The target was RNA 2',3'-cyclic phosphodiesterase from Bacillaceae.

Target sequence: MNLPHYFIALPLPDFLKEQYASWQRALKDKLPYKQWTHPEDLHITLKFLGAVEEKQFQTLKQSIKTIENVHAFPLTAEPLGTFGHPEKPRVLWAGVERKHELIRLQKTIEEIAVKVGLQQEKRAYLPHITLAKKWTGGAQDLSGLKQNYTGRQTFKVKQVVIYRIHPGKSPTYQVVAAYDLTRGGDVNGTAN

Starting minibinder sequence: SEEEEMRRIREEFERDMERIVEQYPEIAGLSEEEIRKKAKEDTERYLISYDARLAQHGESPLMSKLLDELEEIAEKAKKRMIEAALEAKKQ

Computed backbone of the complex, before any changes:
Amino acid sequence: MNLPHYFIALPLPDFLKEQYASWQRALKDKLPYKQWTHPEDLHITLKFLGAVEEKQFQTLKQSIKTIENVHAFPLTAEPLGTFGHPEKPRVLWAGVERKHELIRLQKTIEEIAVKVGLQQEKRAYLPHITLAKKWTGGAQDLSGLKQNYTGRQTFKVKQVVIYRIHPGKSPTYQVVAAYDLTRGGDVNGTAN
Amino acid sequence: SEEEEMRRIREEFERDMERIVEQYPEIAGLSEEEIRKKAKEDTERYLISYDARLAQHGESPLMSKLLDELEEIAEKAKKRMIEAALEAKKQ
Repeated sequence: MNLPHYFIALPLPDFLKEQYASWQRALKDKLPYKQWTHPEDLHITLKFLGAVEEKQFQTLKQSIKTIENVHAFPLTAEPLGTFGHPEKPRVLWAGVERKHELIRLQKTIEEIAVKVGLQQEKRAYLPHITLAKKWTGGAQDLSGLKQNYTGRQTFKVKQVVIYRIHPGKSPTYQVVAAYDLTRGGDVNGTAN
Repeated sequence: SEEEEMRRIREEFERDMERIVEQYPEIAGLSEEEIRKKAKEDTERYLISYDARLAQHGESPLMSKLLDELEEIAEKAKKRMIEAALEAKKQ
């Protein structure tokens, strides 16, 4: 009846998930968010797909394999930020470096998805890691709080996954495909 | 304009909800408890999807308002989904 919904994303390494879980624990008592992302659901979205027909999904899975030719690359997670009203922000996130390799990967995935008949997204891509959503309290000044969560962490992007969304479950996202990038991203021509 | 784009997205969500409501007589064979659970899951799937889709591009005050409206639309649609399946179950 209703089709599965999917998205394509970068999974986070365990140490970064653990760091953000620690941030979330410290912030839960200070910020009135209704929803806190489960640590195992933390990710960087590359392309949201929505509802996908089974045959089209199988074609997409096969077509995405070409990204395994992309070299793994370093990426820096950035300080805490927000989207929405500055004193009642709907979204709390950790930032993500707008690295050329990331933007190029996202564009490649967009092009592959459009070629298999999925909707093109024309709006600018803004990478981030959602930590919490849906502010429910009164206005607060967040400027001092943001200064306490300025840690930057470099990690290697080495895998792209397709997640299926399972409403009502926690964690909510299931890996249904995974694609390993080519090693050797730090030193040209040297396999690692 | 941003206002016109938000209106198009709202209309798209409304069309998605209508499509699902129209399908709900087909599950009249499920128990009432299963129908209610499925209606909750179906509406949540779309809310999660639209939230994630829109969040990829930042969030403005108009977009935040839209997301709240989509939750209200989904709640009304969920009730209509259940009603449609239960009405068909009586026949």

All structures and binding effects described here were predicted by computation, and none was measured experimentally.

## Design 1: positions 45 and 56

Arg45 to Ser and Gln56 to Trp, both in the binder's second helix, were together expected to hurt relative to the start, which remained the running best. Ser45 still touched target His5 but no longer reached Pro167. Trp56 spread across a target patch including Leu46, Glu121 and Tyr125, giving up the backbone hydrogen bond to target Leu126. The broader contact apparently did not repay these losses.

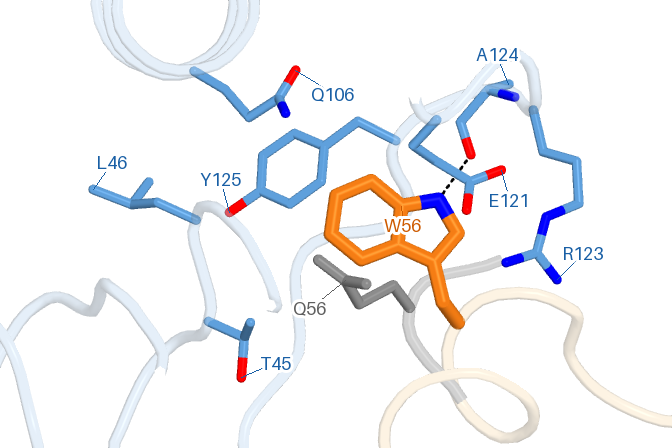
Gln56 to Trp, with the old side chain gray, the new one orange, and target residues including Leu46, Glu121 and Tyr125 blue. The close-ups each come from a single predicted structure, whose polar contacts are dashed; the text follows the consensus of the predictions, so the two can differ.

## Design 2: positions 38 and 41

Lys38 to Ile with Glu41 to Asp was expected to make little difference. Both helix 2 positions stayed at the rim of the interface, with residue 38 grazing target Met1 and residue 41 grazing target Pro167, so there was probably little to gain or lose.

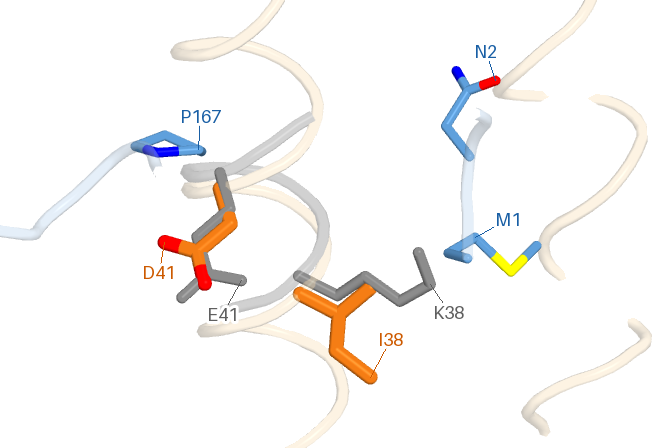
Lys38 to Ile and Glu41 to Asp, with target Met1, Asn2 and Pro167.

## Design 3: position 46

On its own, Tyr46 to Gln in helix 2 was expected to hurt. The tyrosine had rested against target His5, whereas the glutamine hydrogen-bonded to it. Binder Asp42 also lost its close fit against target Asn2. A broad aromatic ring seemed to suit this spot better than a flexible amide.

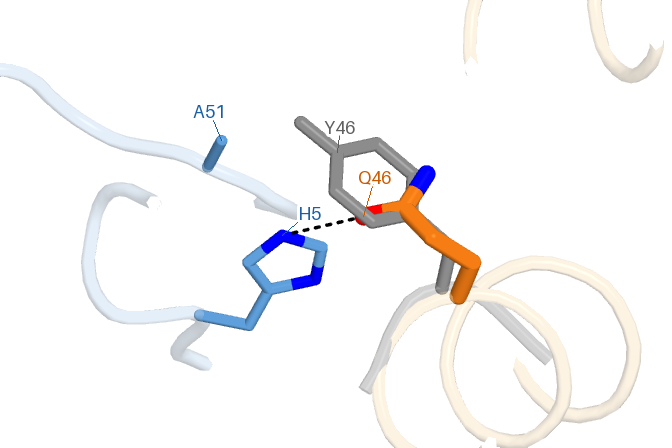
Tyr46 to Gln, with target His5 and Ala51.

## Design 4: positions 41 and 42

The helix 2 pair Glu41 to Ala and Asp42 to Glu was expected to hurt. Ala41 remained at the edge of target Pro167, and Glu42 touched and hydrogen-bonded to target Asn2 just as the aspartate had. The contacts did not explain the decline.

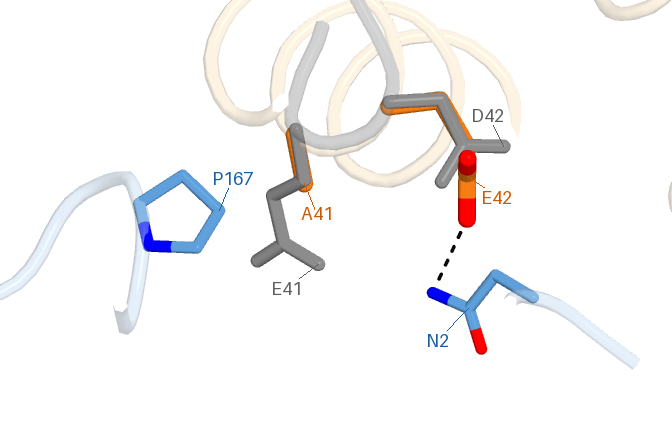
Glu41 to Ala and Asp42 to Glu, with target Asn2 and Pro167.

## Design 5: positions 44 and 51

This design combined Glu44 to Arg with Asp51 to Ala and was expected to hurt greatly. No reliable binding arrangement was predicted, leaving only the old helix 2 contacts as clues. Glu44 had merely brushed target Pro167 and Gly168, while Asp51 had formed salt bridges with target Arg90 and Lys133. Removing the acid between those positive charges was a plausible cause, although neither edit was tested alone.

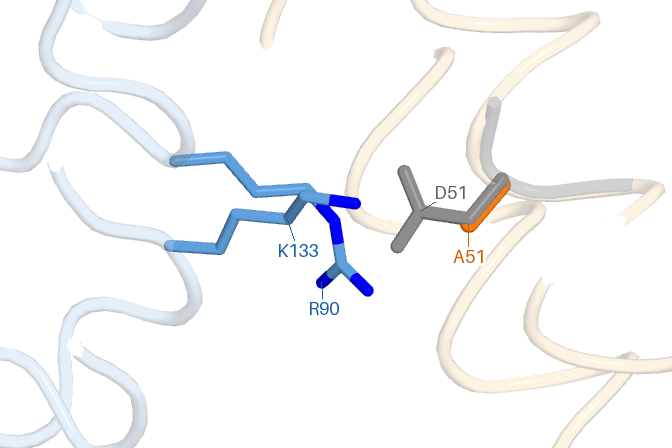
Asp51 to Ala, laid onto the earlier design's pose, with target Arg90 and Lys133.

## Design 6: positions 23 and 44

Gln23 to Phe in helix 1 and Glu44 to Asp in helix 2 left predicted binding about the same. The phenylalanine lay against target Met1 as the glutamine had, and the shorter acid only skimmed target Pro167. Chain ends are often mobile, which may be why a more hydrophobic partner for Met1 brought no evident benefit.

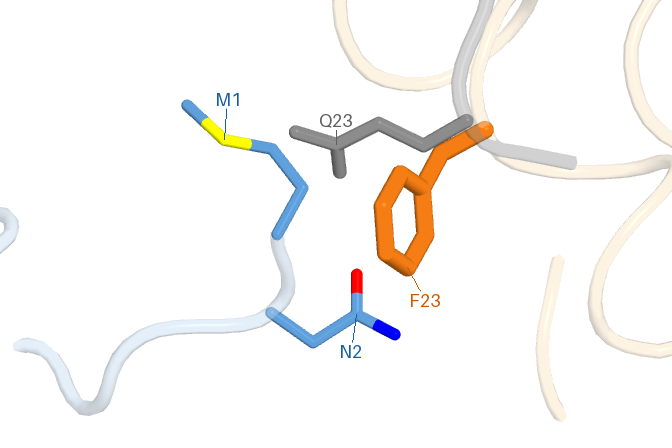
Gln23 to Phe, with target Met1 and Asn2.

## Design 7: positions 27 and 52

Together, Ile27 to Met and Ala52 to Trp were expected to hurt severely. In helix 1, residue 27 lost its hold on target Met1. In helix 2, where alanine had touched target Phe48, tryptophan also reached His43 and Thr45 and hydrogen-bonded to Tyr173. However, binder Gln56 lost its backbone hydrogen bond to target Leu126, suggesting that the large ring may have disturbed how the helix sat.

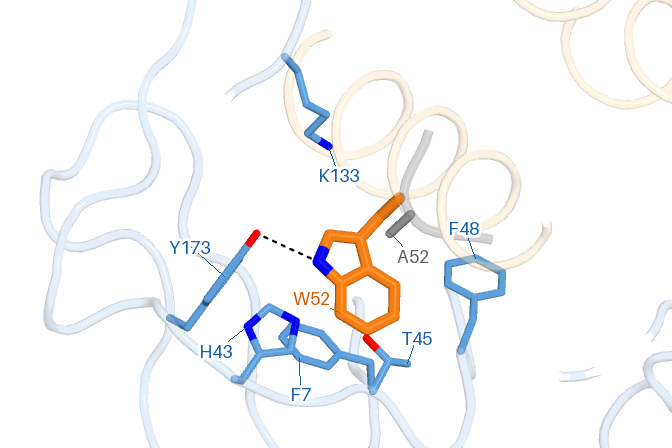
Ala52 to Trp, with target residues including His43, Thr45, Phe48 and Tyr173.

## Design 8: positions 41 and 53

With Glu41 to Arg and Arg53 to Pro, no real change in binding was expected. Residue 41 stayed marginal despite its reversed charge, and Pro53 preserved the contact with target Phe48. Binder Gln56 gained contact with target Phe83, while binder Ile48 lost target Pro167. Proline usually strains a helix, and the contacts did not show why helix 2 tolerated it.

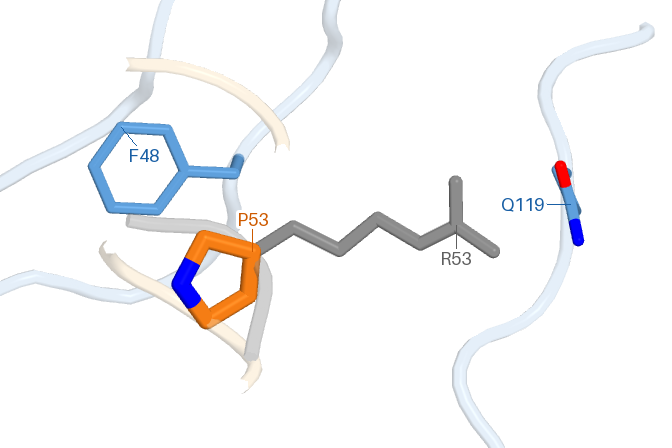
Arg53 to Pro, with target Phe48 and Gln119.

## Design 9: positions 5 and 42

Glu5 to Ile, paired with Asp42 to Asn, was expected to hurt, so the start was still the running best. Glu5 in helix 1 had formed a salt bridge with target Arg123, but isoleucine found no lasting partner. Asn42 retained the hydrogen bond to target Asn2. The lost salt bridge was the visible difference, though removing either negative charge could have mattered.

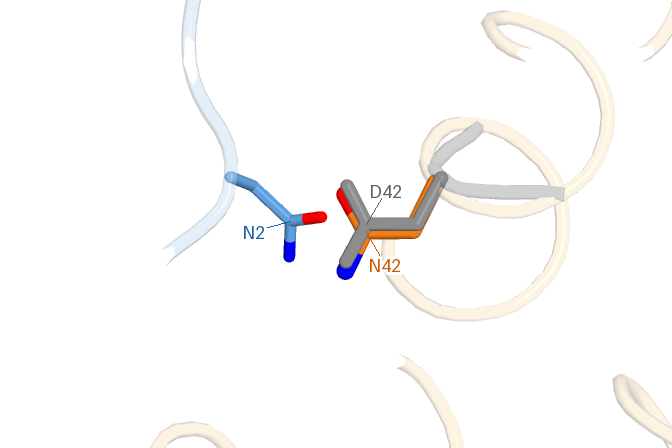
Asp42 to Asn, with target Asn2.

## Design 10: position 59

The single edit Glu59 to Leu, in the loop after helix 2, was expected to help, and this design became the running best. Leucine gave up a salt bridge with target Arg90 but still lay against that residue and target Phe83. Its backbone now hydrogen-bonded to that of target Gly84, and binder Pro61 settled against target Gly84 and His85.

A nonpolar side chain probably let the loop fit more closely beside the aromatic ring. The gain came even though binder Asp51 lost its salt bridge with target Lys133.

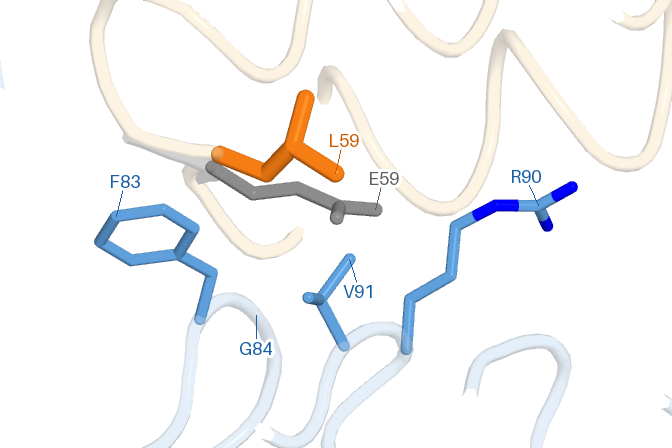
Glu59 to Leu, with target Phe83, Gly84, Arg90 and Val91.

## Design 11: positions 58 and 67

Added to the Leu59 design, Gly58 to Met and Leu67 to Glu were expected to hurt greatly. Met58 in the loop made fuller contact with target Phe83, and Glu67 in helix 3 formed salt bridges with target Arg90 and Lys133. Meanwhile, binder Asp51 switched its salt bridge from Arg90 to Lys133, and binder Ala52 lost target Phe48. The new acid may have competed with Asp51, or the loop may have needed glycine's backbone freedom.

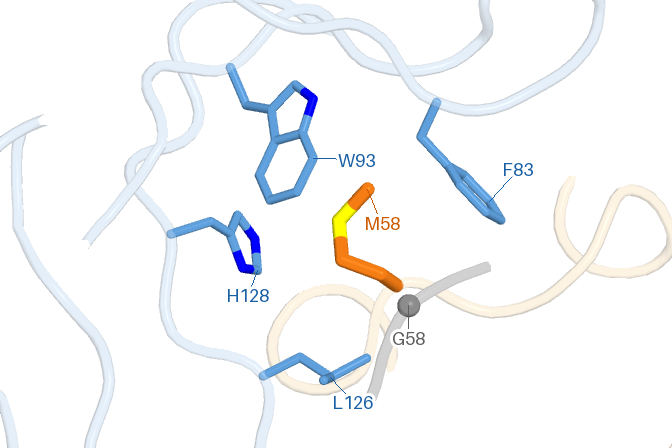
Gly58 to Met, with target Phe83, Trp93, Leu126 and His128.

## Design 12: positions 51 and 64

Asp51 to Trp came with Ser64 to Tyr, a combination expected to hurt severely. The binder could not be placed on the target with confidence. In the running best, both positions had met target Arg90, Asp51 through a salt bridge and Ser64 by close contact from helix 3. Lost charge pairing, crowding by the rings, or both could have been responsible.

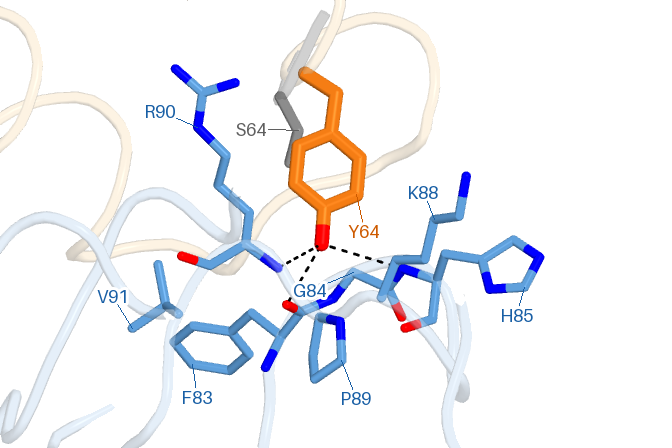
Ser64 to Tyr, with target residues including Phe83, His85 and Arg90.

## Design 13: positions 45 and 55

Arg45 to Leu and Ala55 to Glu, both in helix 2, were expected to help, and they joined Leu59 in the running best. Leu45 maintained contact with target His5 and Pro167 and added Ile165, a natural partner for a hydrophobic side chain.

Where alanine had hardly reached the target, Glu55 touched its Phe83, Val91 and His128, hydrogen-bonded to His128 and Thr130, and formed a salt bridge with Lys133. Binder Asp51 also regained its bridge to that lysine. The glutamate appeared to fill a vacant polar site, but the benefit could not be divided between the edits.

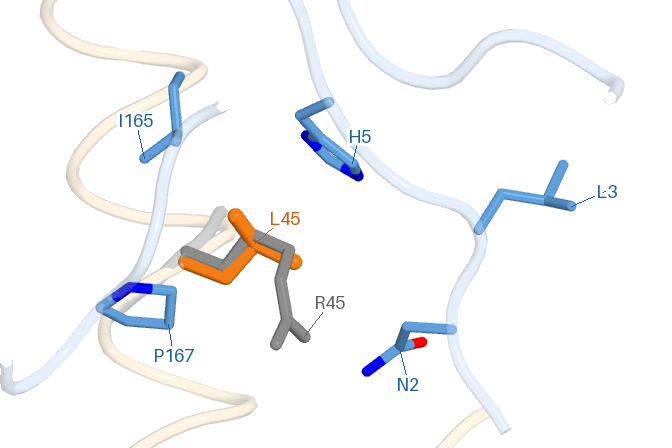
Arg45 to Leu, with target residues including His5, Ile165 and Pro167.

## Design 14: positions 42 and 68

Asp42 to Glu with Asp68 to Leu was expected to be roughly neutral and was not carried forward. Glu42 kept the hydrogen bond to target Asn2 and fitted against it more closely, while Leu68 in helix 3 gave up a salt bridge with target Arg90. Binder Tyr46 gained a hydrogen bond to Asn2 as other contacts with the target's N-terminus fell away. The bridge from position 68 seemed either dispensable or compensated.

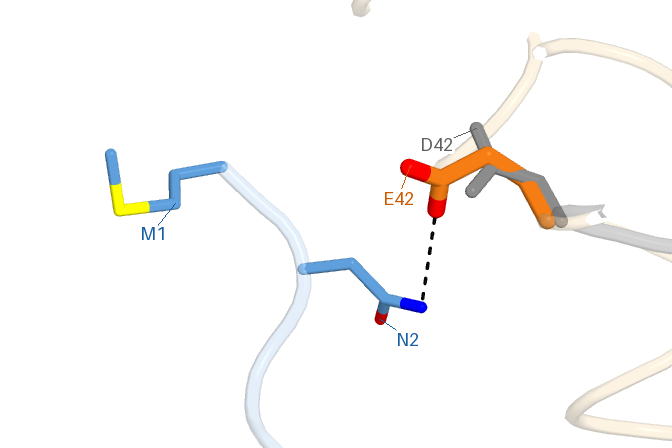
Asp42 to Glu, with target Met1 and Asn2.

## Design 15: positions 41 and 52

Combining Glu41 to Asp with Ala52 to Ile was expected to help, and both edits entered the running best. Residue 41 touched target Pro167 before and after. Ile52 extended the alanine's contact with target Phe48 to Phe7 and Tyr173, and binder Gln56 gained target Thr45, although binder Glu55 fitted less closely against target Phe83 and His128.

Isoleucine plausibly filled this aromatic pocket without the bulk of the tryptophan in design 7. The contacts pointed toward position 52, but that edit was never tested alone.

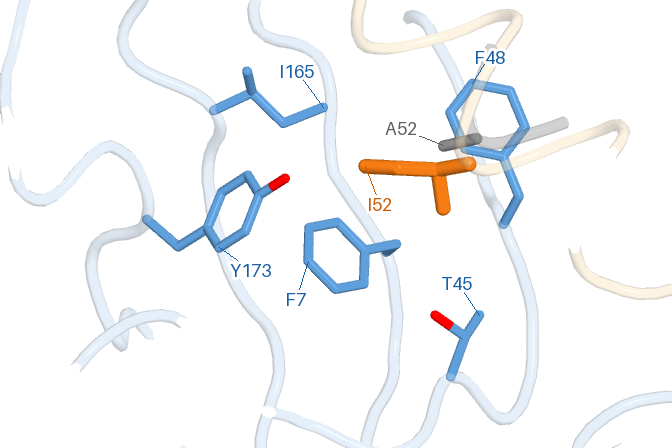
Ala52 to Ile, with target Phe7, Thr45, Phe48, Ile165 and Tyr173.

## Design 16: position 57

His57 to Phe, at the end of helix 2, was expected neither to help nor to hurt. Phenylalanine stayed against target Glu121 and Arg123 but lacked the histidine's hydrogen bonds to Glu121 and the backbone of target Ala124. Those bonds may have added little, as often happens when water can supply equivalent partners.

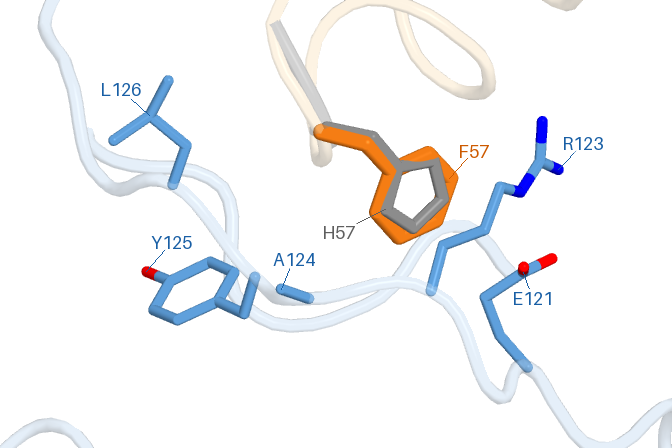
His57 to Phe, with target residues including Glu121, Arg123 and Ala124.

## Design 17: positions 42 and 51

Asp42 to Gln and Asp51 to Tyr were jointly expected to hurt greatly, and no dependable model of the complex emerged. Asp42 had hydrogen-bonded to target Asn2, and Asp51 had bridged target Arg90 and Lys133. Other replacements at 42 had left the binder docked, whereas every design lacking Asp51 lost a clear placement, making that edit the stronger suspect.

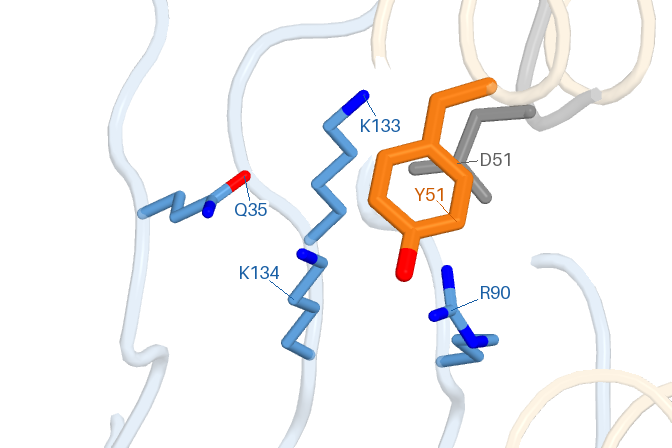
Asp51 to Tyr, laid onto the earlier design's pose, with target Gln35, Arg90, Lys133 and Lys134.

## Design 18: position 57

After His57 to Gln, predicted binding was about level with the running best. Glutamine still lay against target Glu121 and Arg123, and a hydrogen bond to Arg123 replaced those the histidine had made. Taken with the phenylalanine variant, this suggested that the position needed no particular hydrogen bond.

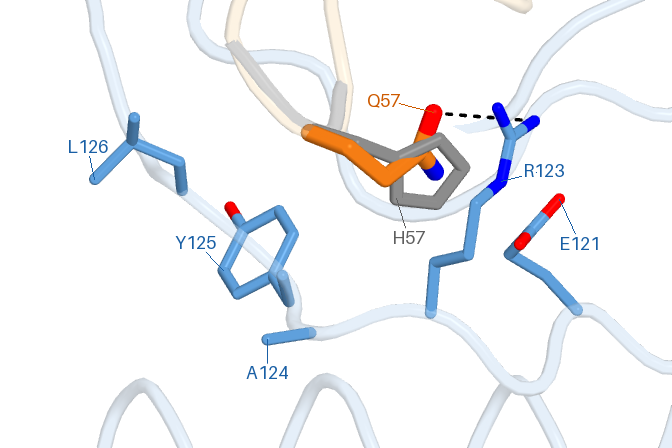
His57 to Gln, with target residues including Glu121, Arg123 and Ala124.

## The overall best

Design 15 was the best overall, carrying Glu41 to Asp, Arg45 to Leu, Ala52 to Ile, Ala55 to Glu and Glu59 to Leu. Together these edits were expected to help greatly relative to the start, and the interface was modelled with confidence.

Final sequence: SEEEEMRRIREEFERDMERIVEQYPEIAGLSEEEIRKKAKDDTELYLISYDIRLEQHGLSPLMSKLLDELEEIAEKAKKRMIEAALEAKKQ

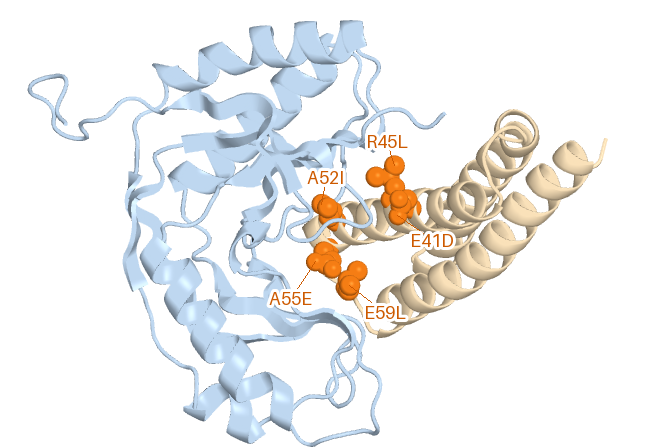
The whole final complex, with the target pale blue, the binder pale orange, and side chains that differ from the start as orange spheres.

## What this target wanted from a binder

The predictions favored an interface carried mainly by helix 2, with acids facing the target's basic and polar residues. Binder Asp51 paired with target Arg90 and Lys133, and binder Glu55 reached target His128 and Thr130. From helix 3, Asp68 and Glu71 added salt bridges to Arg90, though Asp68 appeared replaceable.

Around these charges, the predictions favored medium-sized hydrophobic side chains: Leu45 against target Ile165 and Pro167, Ile52 among target Phe7, Phe48 and Tyr173, and Leu59 beside target Phe83. They also preferred tyrosine to glutamine at binder position 46, against target His5. Of these preferences, only those at 46 and 59 rested on single edits. Binder positions 23, 38, 53 and 57 tolerated the replacements tried.

The predictions argued most consistently against replacing Asp51. On the less certain evidence of one paired design each, they also disfavored tryptophan at 52 or 56, loss of the Glu5 salt bridge, and methionine at 58 combined with an acid at 67. Added contacts tended to be favored when they left the binder's Asp51 paired with target Arg90 and its Gln56 bonded to the backbone of target Leu126.